# Side-chain chemistry at a minibinder interface with a bS18 acetyltransferase

The target is the *Gilvimarinus* [ribosomal protein bS18]-alanine N-acetyltransferase: MPFKPLDAQTLLGPCPAPQGQNITLKPLSETQIDALCKIENRAHSHPWSRKLFADCLHTRQHCILIYVEQTLAGYFVVTSAAGSAELLNVAVDPGQQGKGLAYAALSKLLHKLDGIADTLYLEVRESNLPAIALYQKLGFAEVGLRPNYYPANKGREDAVIMAYSFVGE

The starting design is a 79-residue minibinder: GLRARLREVLEAMSREPAKYGSLRAREPDGTRAFVQLLRDEEKDTVSAVIFIRAPSPALAERFVRAVNRLVPELWPEIR

Backbone model:
């Protein structure tokens, strides 16, 4: 079967949670961008711009919000192209971290991508050991490196390329 | 064949554009491979990571050489 585009609607709604939290995945709307940027600024040393999130409203870069009850707790951004998918950003509000929210949301993403993409790729800072551990727990493996990919406080930092291979269709 | 399937993925990578592409190959000789195509956007080159199971080491080597020859041959024609 040739390449299938990801239908972001399939990602929305209740998200099974290992700790029994009431997790819901919702689409980004323009009214939520400011709140999302506040989380991004708290979660990342080199945050995405507001424009990058606004662009998601009009592109195939699907920004999916992670809610716990009625509280916006985090988000991820995913796209698909050329038979693969790419996880472009993931953040959980520091005040909501340690509760398995990213694991739960990304587990649902992996489940929904099965049969849609052959592989889900991501880049992660080599120094971001907690994120790498999360991705390894989800079943990602290191497959490459992009030298000097990320800006850093002193110079630049390498990205580790990680991939999750689906069993197939 | 392998050339046509690699071209299809590489064309999609150029068109959409994409940093990554993947190909599952099932060759008539019994070779099975999973080829990951990694684009370096600064140099605008594509490299391959190949996971392979073949009936013999010689068949595996032949497949790997074919991919490593075809990808740098095709990418400049496509990009």

The site lies mostly on the target's β-strands, with charged E86, E123 and R146 near Y121, V143 and I161, and loop residues such as A82 and D118 at its margins. All structures and outcomes here are computed predictions, with no binding measurements behind them. Each variant mutates the incumbent, the best binder so far, and is compared with it.

## 1. Q36F and V49T

Together, Q36F and V49T are expected to hurt badly. In the incumbent, strand 2's Q36 rests on target Y121, and strand 3's V49 grazes target V143. The variant cannot be placed reliably on the target, and neither mutation can be singled out.

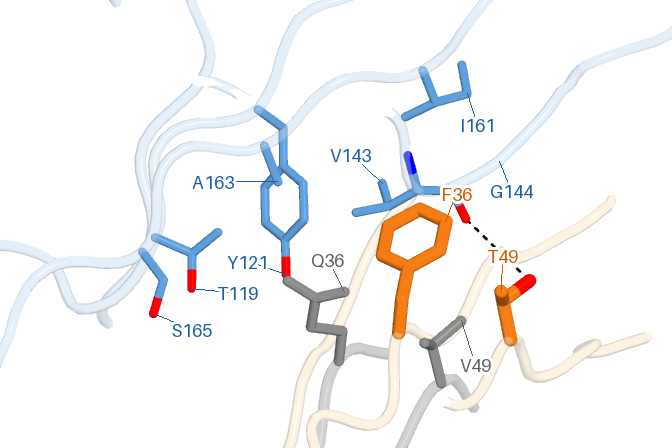
Q36F and V49T near target Y121 and V143, with old side chains gray, new ones orange and target residues blue. Here and below, any dashes link polar atoms that lie close in one sampled model; some don't hold up in repeat predictions, and the text doesn't count them.

## 2. Q36F

Alone, Q36F is also expected to hurt severely. Phenylalanine might seem a natural partner for target Y121, but replacing the flexible glutamine leaves no dependable complex. The ring may not fit among its present neighbors.

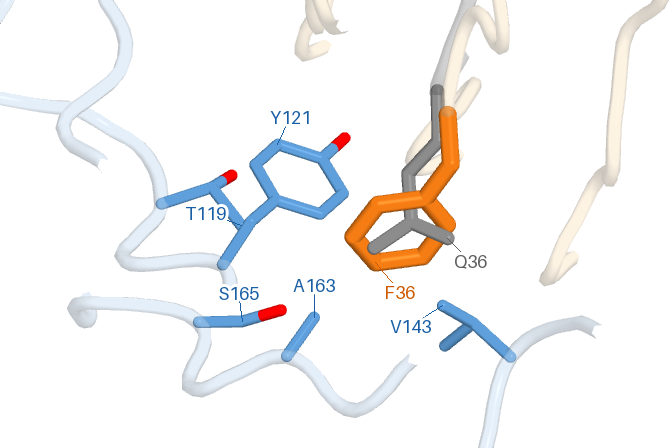
Q36F with target T119, Y121 and V143.

## 3. E16L

E16L is expected to hurt greatly. The helix 1 glutamate lies against target A81 and hydrogen-bonds to the backbone of A82. Leucine's side chain cannot form such a bond, which may be why docking becomes uncertain.

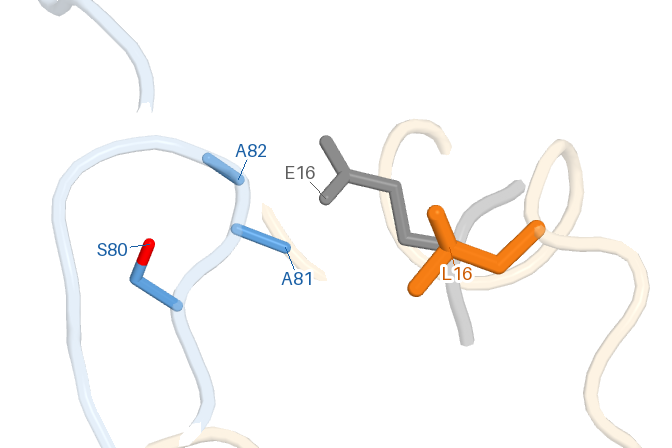
E16L beside target S80, A81 and A82.

## 4. R24S and Q36M

Combining R24S with Q36M is expected to hurt sharply. Strand 1's R24 forms a salt bridge with target D118 and a hydrogen bond to the F166 backbone. Serine lacks that charge and reach, while methionine removes the amide beside target Y121. Either could underlie the unresolved placement.

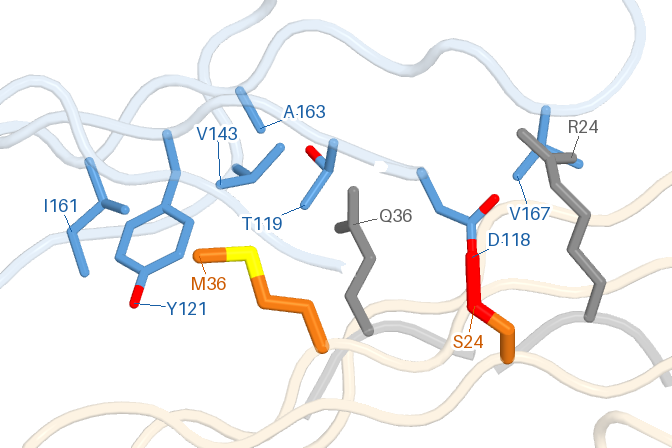
R24S and Q36M near target D118, Y121 and V167.

## 5. K19F and Y20K

K19F with Y20K is expected to hurt heavily. The binder's loop residue K19 pairs with target E86 and E123 and hydrogen-bonds to Y149. Y20, on strand 1, nestles among target E86, Y121, E123, R146 and I161, hydrogen-bonding to E123 and R146. Exchanging the order of charge and ring yields no credible complex.

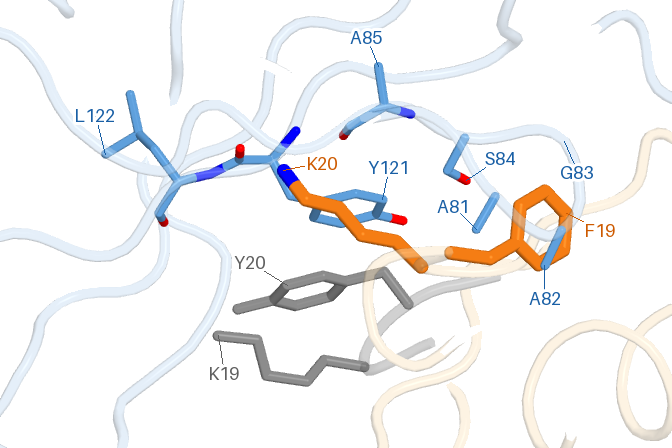
K19F and Y20K, overlaid on the earlier design's pose, near target A82, S84 and Y121.

## 6. K19R

Although conservative, K19R is expected to hurt. Arginine keeps lysine's links to target E86, E123 and Y149, but brings its charge close to target R146. Repulsion plausibly makes the larger cation a poorer fit.

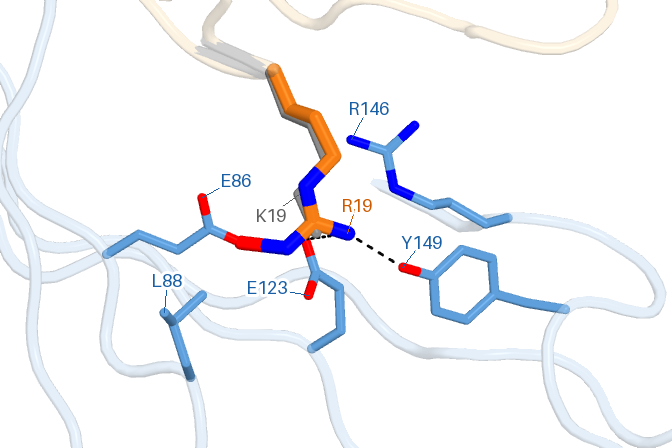
K19R among target E86, E123, R146 and Y149.

## 7. K19H and Y20V

The pair K19H and Y20V is expected to hurt greatly, and the binder's position becomes uncertain. Histidine, short and mostly neutral, is a poor substitute for lysine beside target E86 and E123. Valine lacks the ring and hydroxyl that tyrosine offers target Y121 and R146. Both losses may matter.

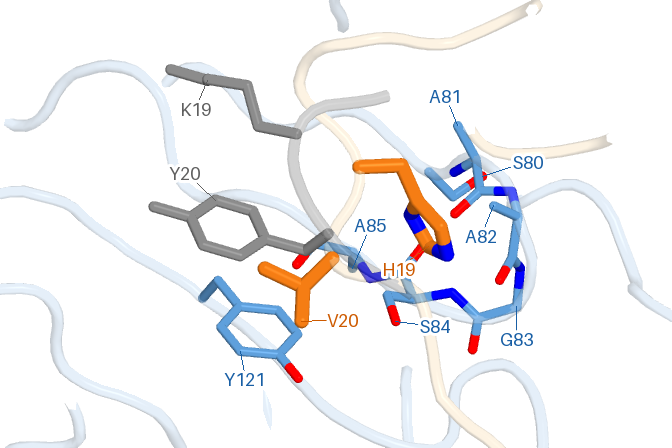
K19H and Y20V, overlaid on the earlier design's pose, near target A82, S84 and Y121.

## 8. F34V and L38F

F34V and L38F, both on strand 2, are together expected to hurt. Phenylalanine at 38 turns a glancing contact into packing against target Y121, V143 and I161, and helix 1 gains contacts too. However, valine gives up F34's packing on target D118 and S165, and binder S22 loses its hydrogen bonds to target S84 and Y121. The losses apparently outweigh the gains.

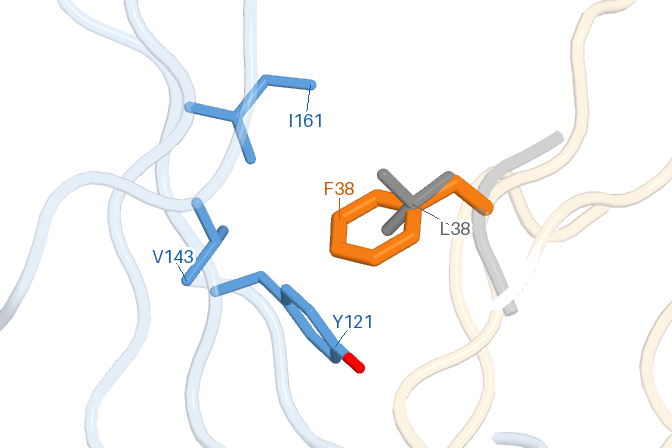
L38F against target Y121, V143 and I161.

## 9. A12L and K19V

A12L with K19V is expected to hurt severely, leaving no trustworthy placement. Leucine may crowd the spot where helix 1's A12 meets target F3 and A82. Valine also removes the charge facing target E86 and E123, so the cause remains ambiguous.

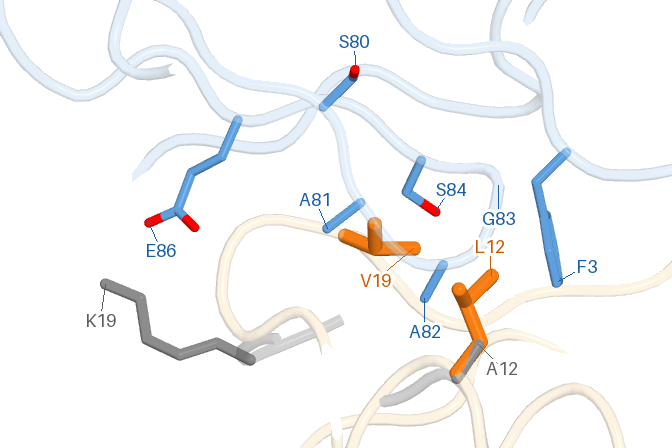
A12L and K19V, overlaid on the earlier design's pose, near target F3, A82 and E86.

## 10. F34Q and Q36F

F34Q with Q36F is expected to help, and this variant becomes the incumbent. Glutamine at 34 only brushes the target, and binder S22 loses its hydrogen bond to target S84. F36, however, spreads across target T119, Y121, V143 and A163. Since Q36F hurts alone, F34Q makes the difference in context. Positions 34 and 36 share a face of the strand, so two rings there may crowd each other.

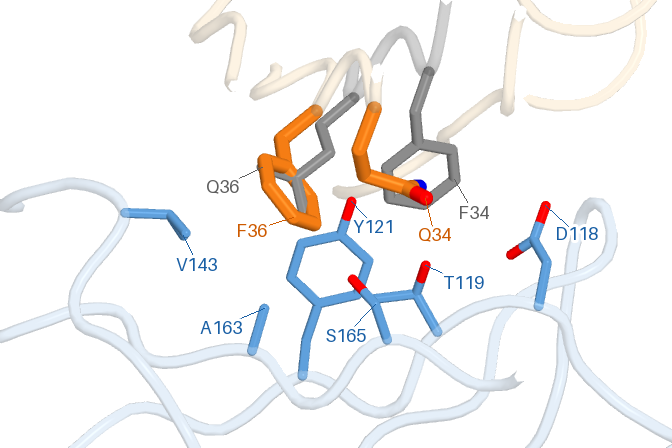
F34Q and Q36F with target T119, Y121, V143, A163 and S165.

## 11. L23I and R39Q

L23I plus R39Q is expected to hurt. Position 23, on strand 1, has no lasting target contact either way. Position 39, on strand 2, keeps its backbone hydrogen bond to target R146, and binder Q34 even gains one to target S165. These contacts do not explain the decline.

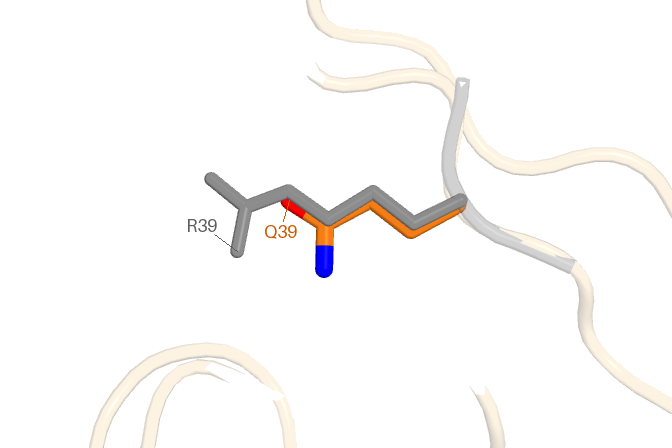
R39Q, with no target residue near enough to be drawn.

## 12. Y20E and L37F

Y20E and L37F are jointly expected to hurt badly, and no reliable complex emerges. Strand 2's L37 only skims target Y121, making phenylalanine's role hard to judge. Glutamate at 20 removes a well-packed ring and would put negative charge near target E86 and E123, a plausible cause.

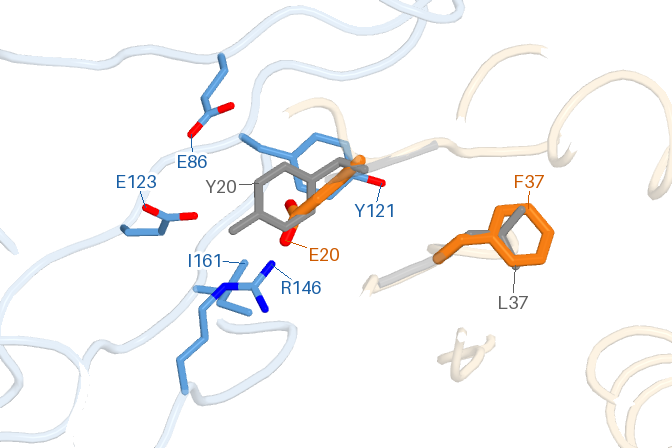
Y20E and L37F, overlaid on the earlier design's pose, near target E86, Y121 and E123.

## 13. R24K

R24K is expected to make little difference and is not retained. In this incumbent, arginine contacts target V167 and hydrogen-bonds to its backbone. Lysine bonds to the target's F166 backbone instead, while binder Q34 gains a bond to target S165. Either long cation seems adequate here.

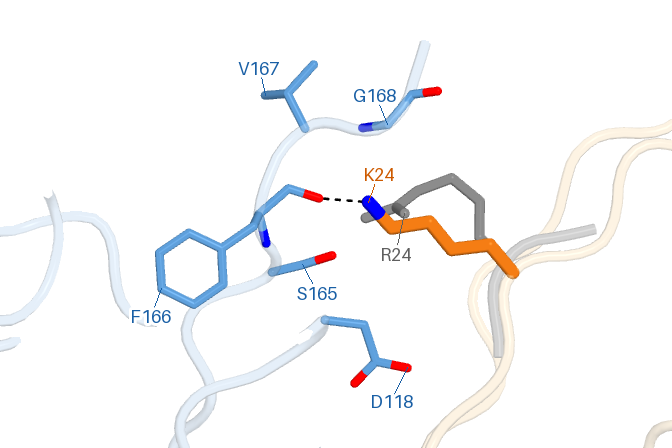
R24K near target D118, F166 and V167.

## 14. Q34K

Q34K is expected to help, giving a new incumbent. Where glutamine makes only light contact, lysine hydrogen-bonds to target T119, S165 and the D118 backbone. Its slender chain probably delivers an amine to these oxygens without crowding binder F36.

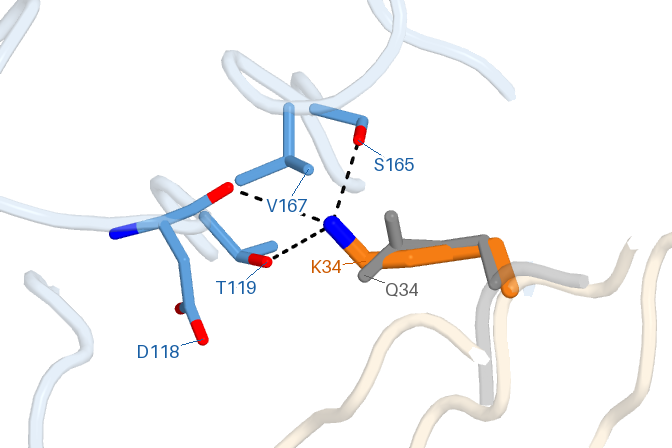
Q34K with target D118, T119 and S165.

## 15. Y20F and F51K

Y20F combined with F51K is expected to hurt greatly. F20 retains most of tyrosine's packing but cannot hydrogen-bond to target E123 and R146. On strand 3, lysine abandons F51's contact with target V143. New packing of binder L38 on target I161 does not compensate, and either loss could dominate.

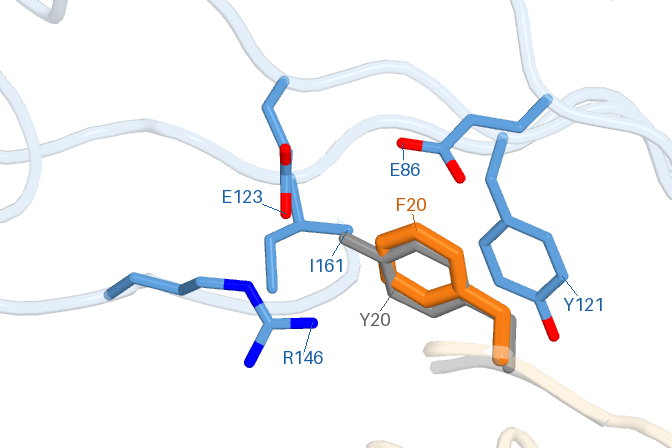
Y20F among target E86, Y121, E123, R146 and I161.

## 16. P17G and V49T

Together, P17G and V49T are expected to help, and both enter the incumbent. Threonine, shaped much like valine, keeps the packing on target V143 and adds a hydrogen bond to its backbone. Glycine gives up proline's faint contact with target A81 and may relax the binder's loop. Their contributions cannot be separated.

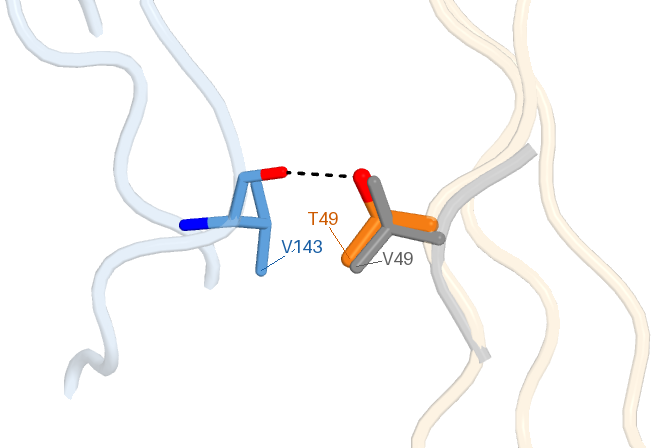
V49T beside target V143.

## 17. F36W and F51W

Enlarging both rings, through F36W and F51W, is expected to hurt substantially. W36 extends its packing to target S165, but W51 holds only target A141, and both it and binder L38 lose target V143. The extra bulk may disrupt the fit around that valine.

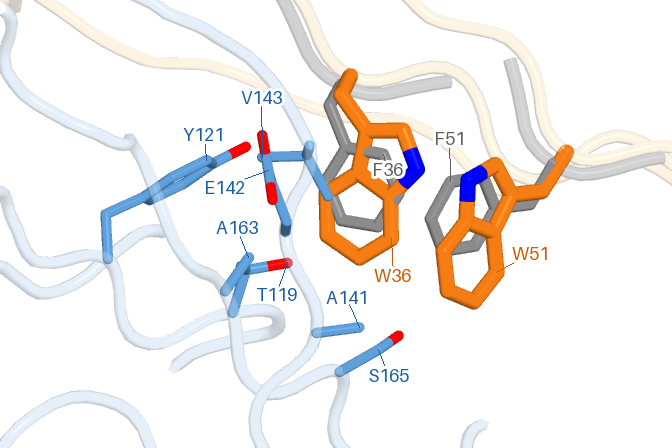
F36W and F51W near target Y121, A141, V143 and S165.

## What the target asks of a binder

Variant 16 is the best design overall, carrying P17G, F34K, Q36F and V49T relative to the start. It is expected to be far better than the starting binder, and its interface is confidently predicted.

Its sequence is: GLRARLREVLEAMSREGAKYGSLRAREPDGTRAKVFLLRDEEKDTVSATIFIRAPSPALAERFVRAVNRLVPELWPEIR

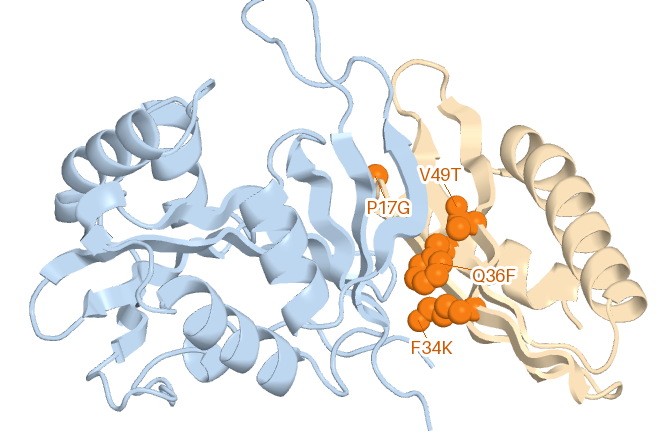
The final complex, with the target pale blue, the binder pale orange and side chains that differ from the start as orange spheres.

The predictions favor lysine at binder position 19 for target E86 and E123, and tyrosine at 20, offering both a ring and a hydroxyl near target E123 and R146. Binder E16 supplies a polar link to the target's A82 backbone, and either arginine or lysine serves at 24. Backbone hydrogen bonds from binder G21 and R39 to target Y121 and R146 support the arrangement.

Around target V143, the predictions favor moderately sized hydrophobic groups at binder F36, L38 and F51, with threonine at 49, so far beneficial only alongside G17. Position 34 is best served by lysine reaching toward the target's D118 backbone, T119 and S165.

The predictions disfavor phenylalanine at both 34 and 36, tryptophan at both 36 and 51, arginine at 19 and leucine at 16. Every variant replacing Y20 also fares badly, though each carries a second mutation.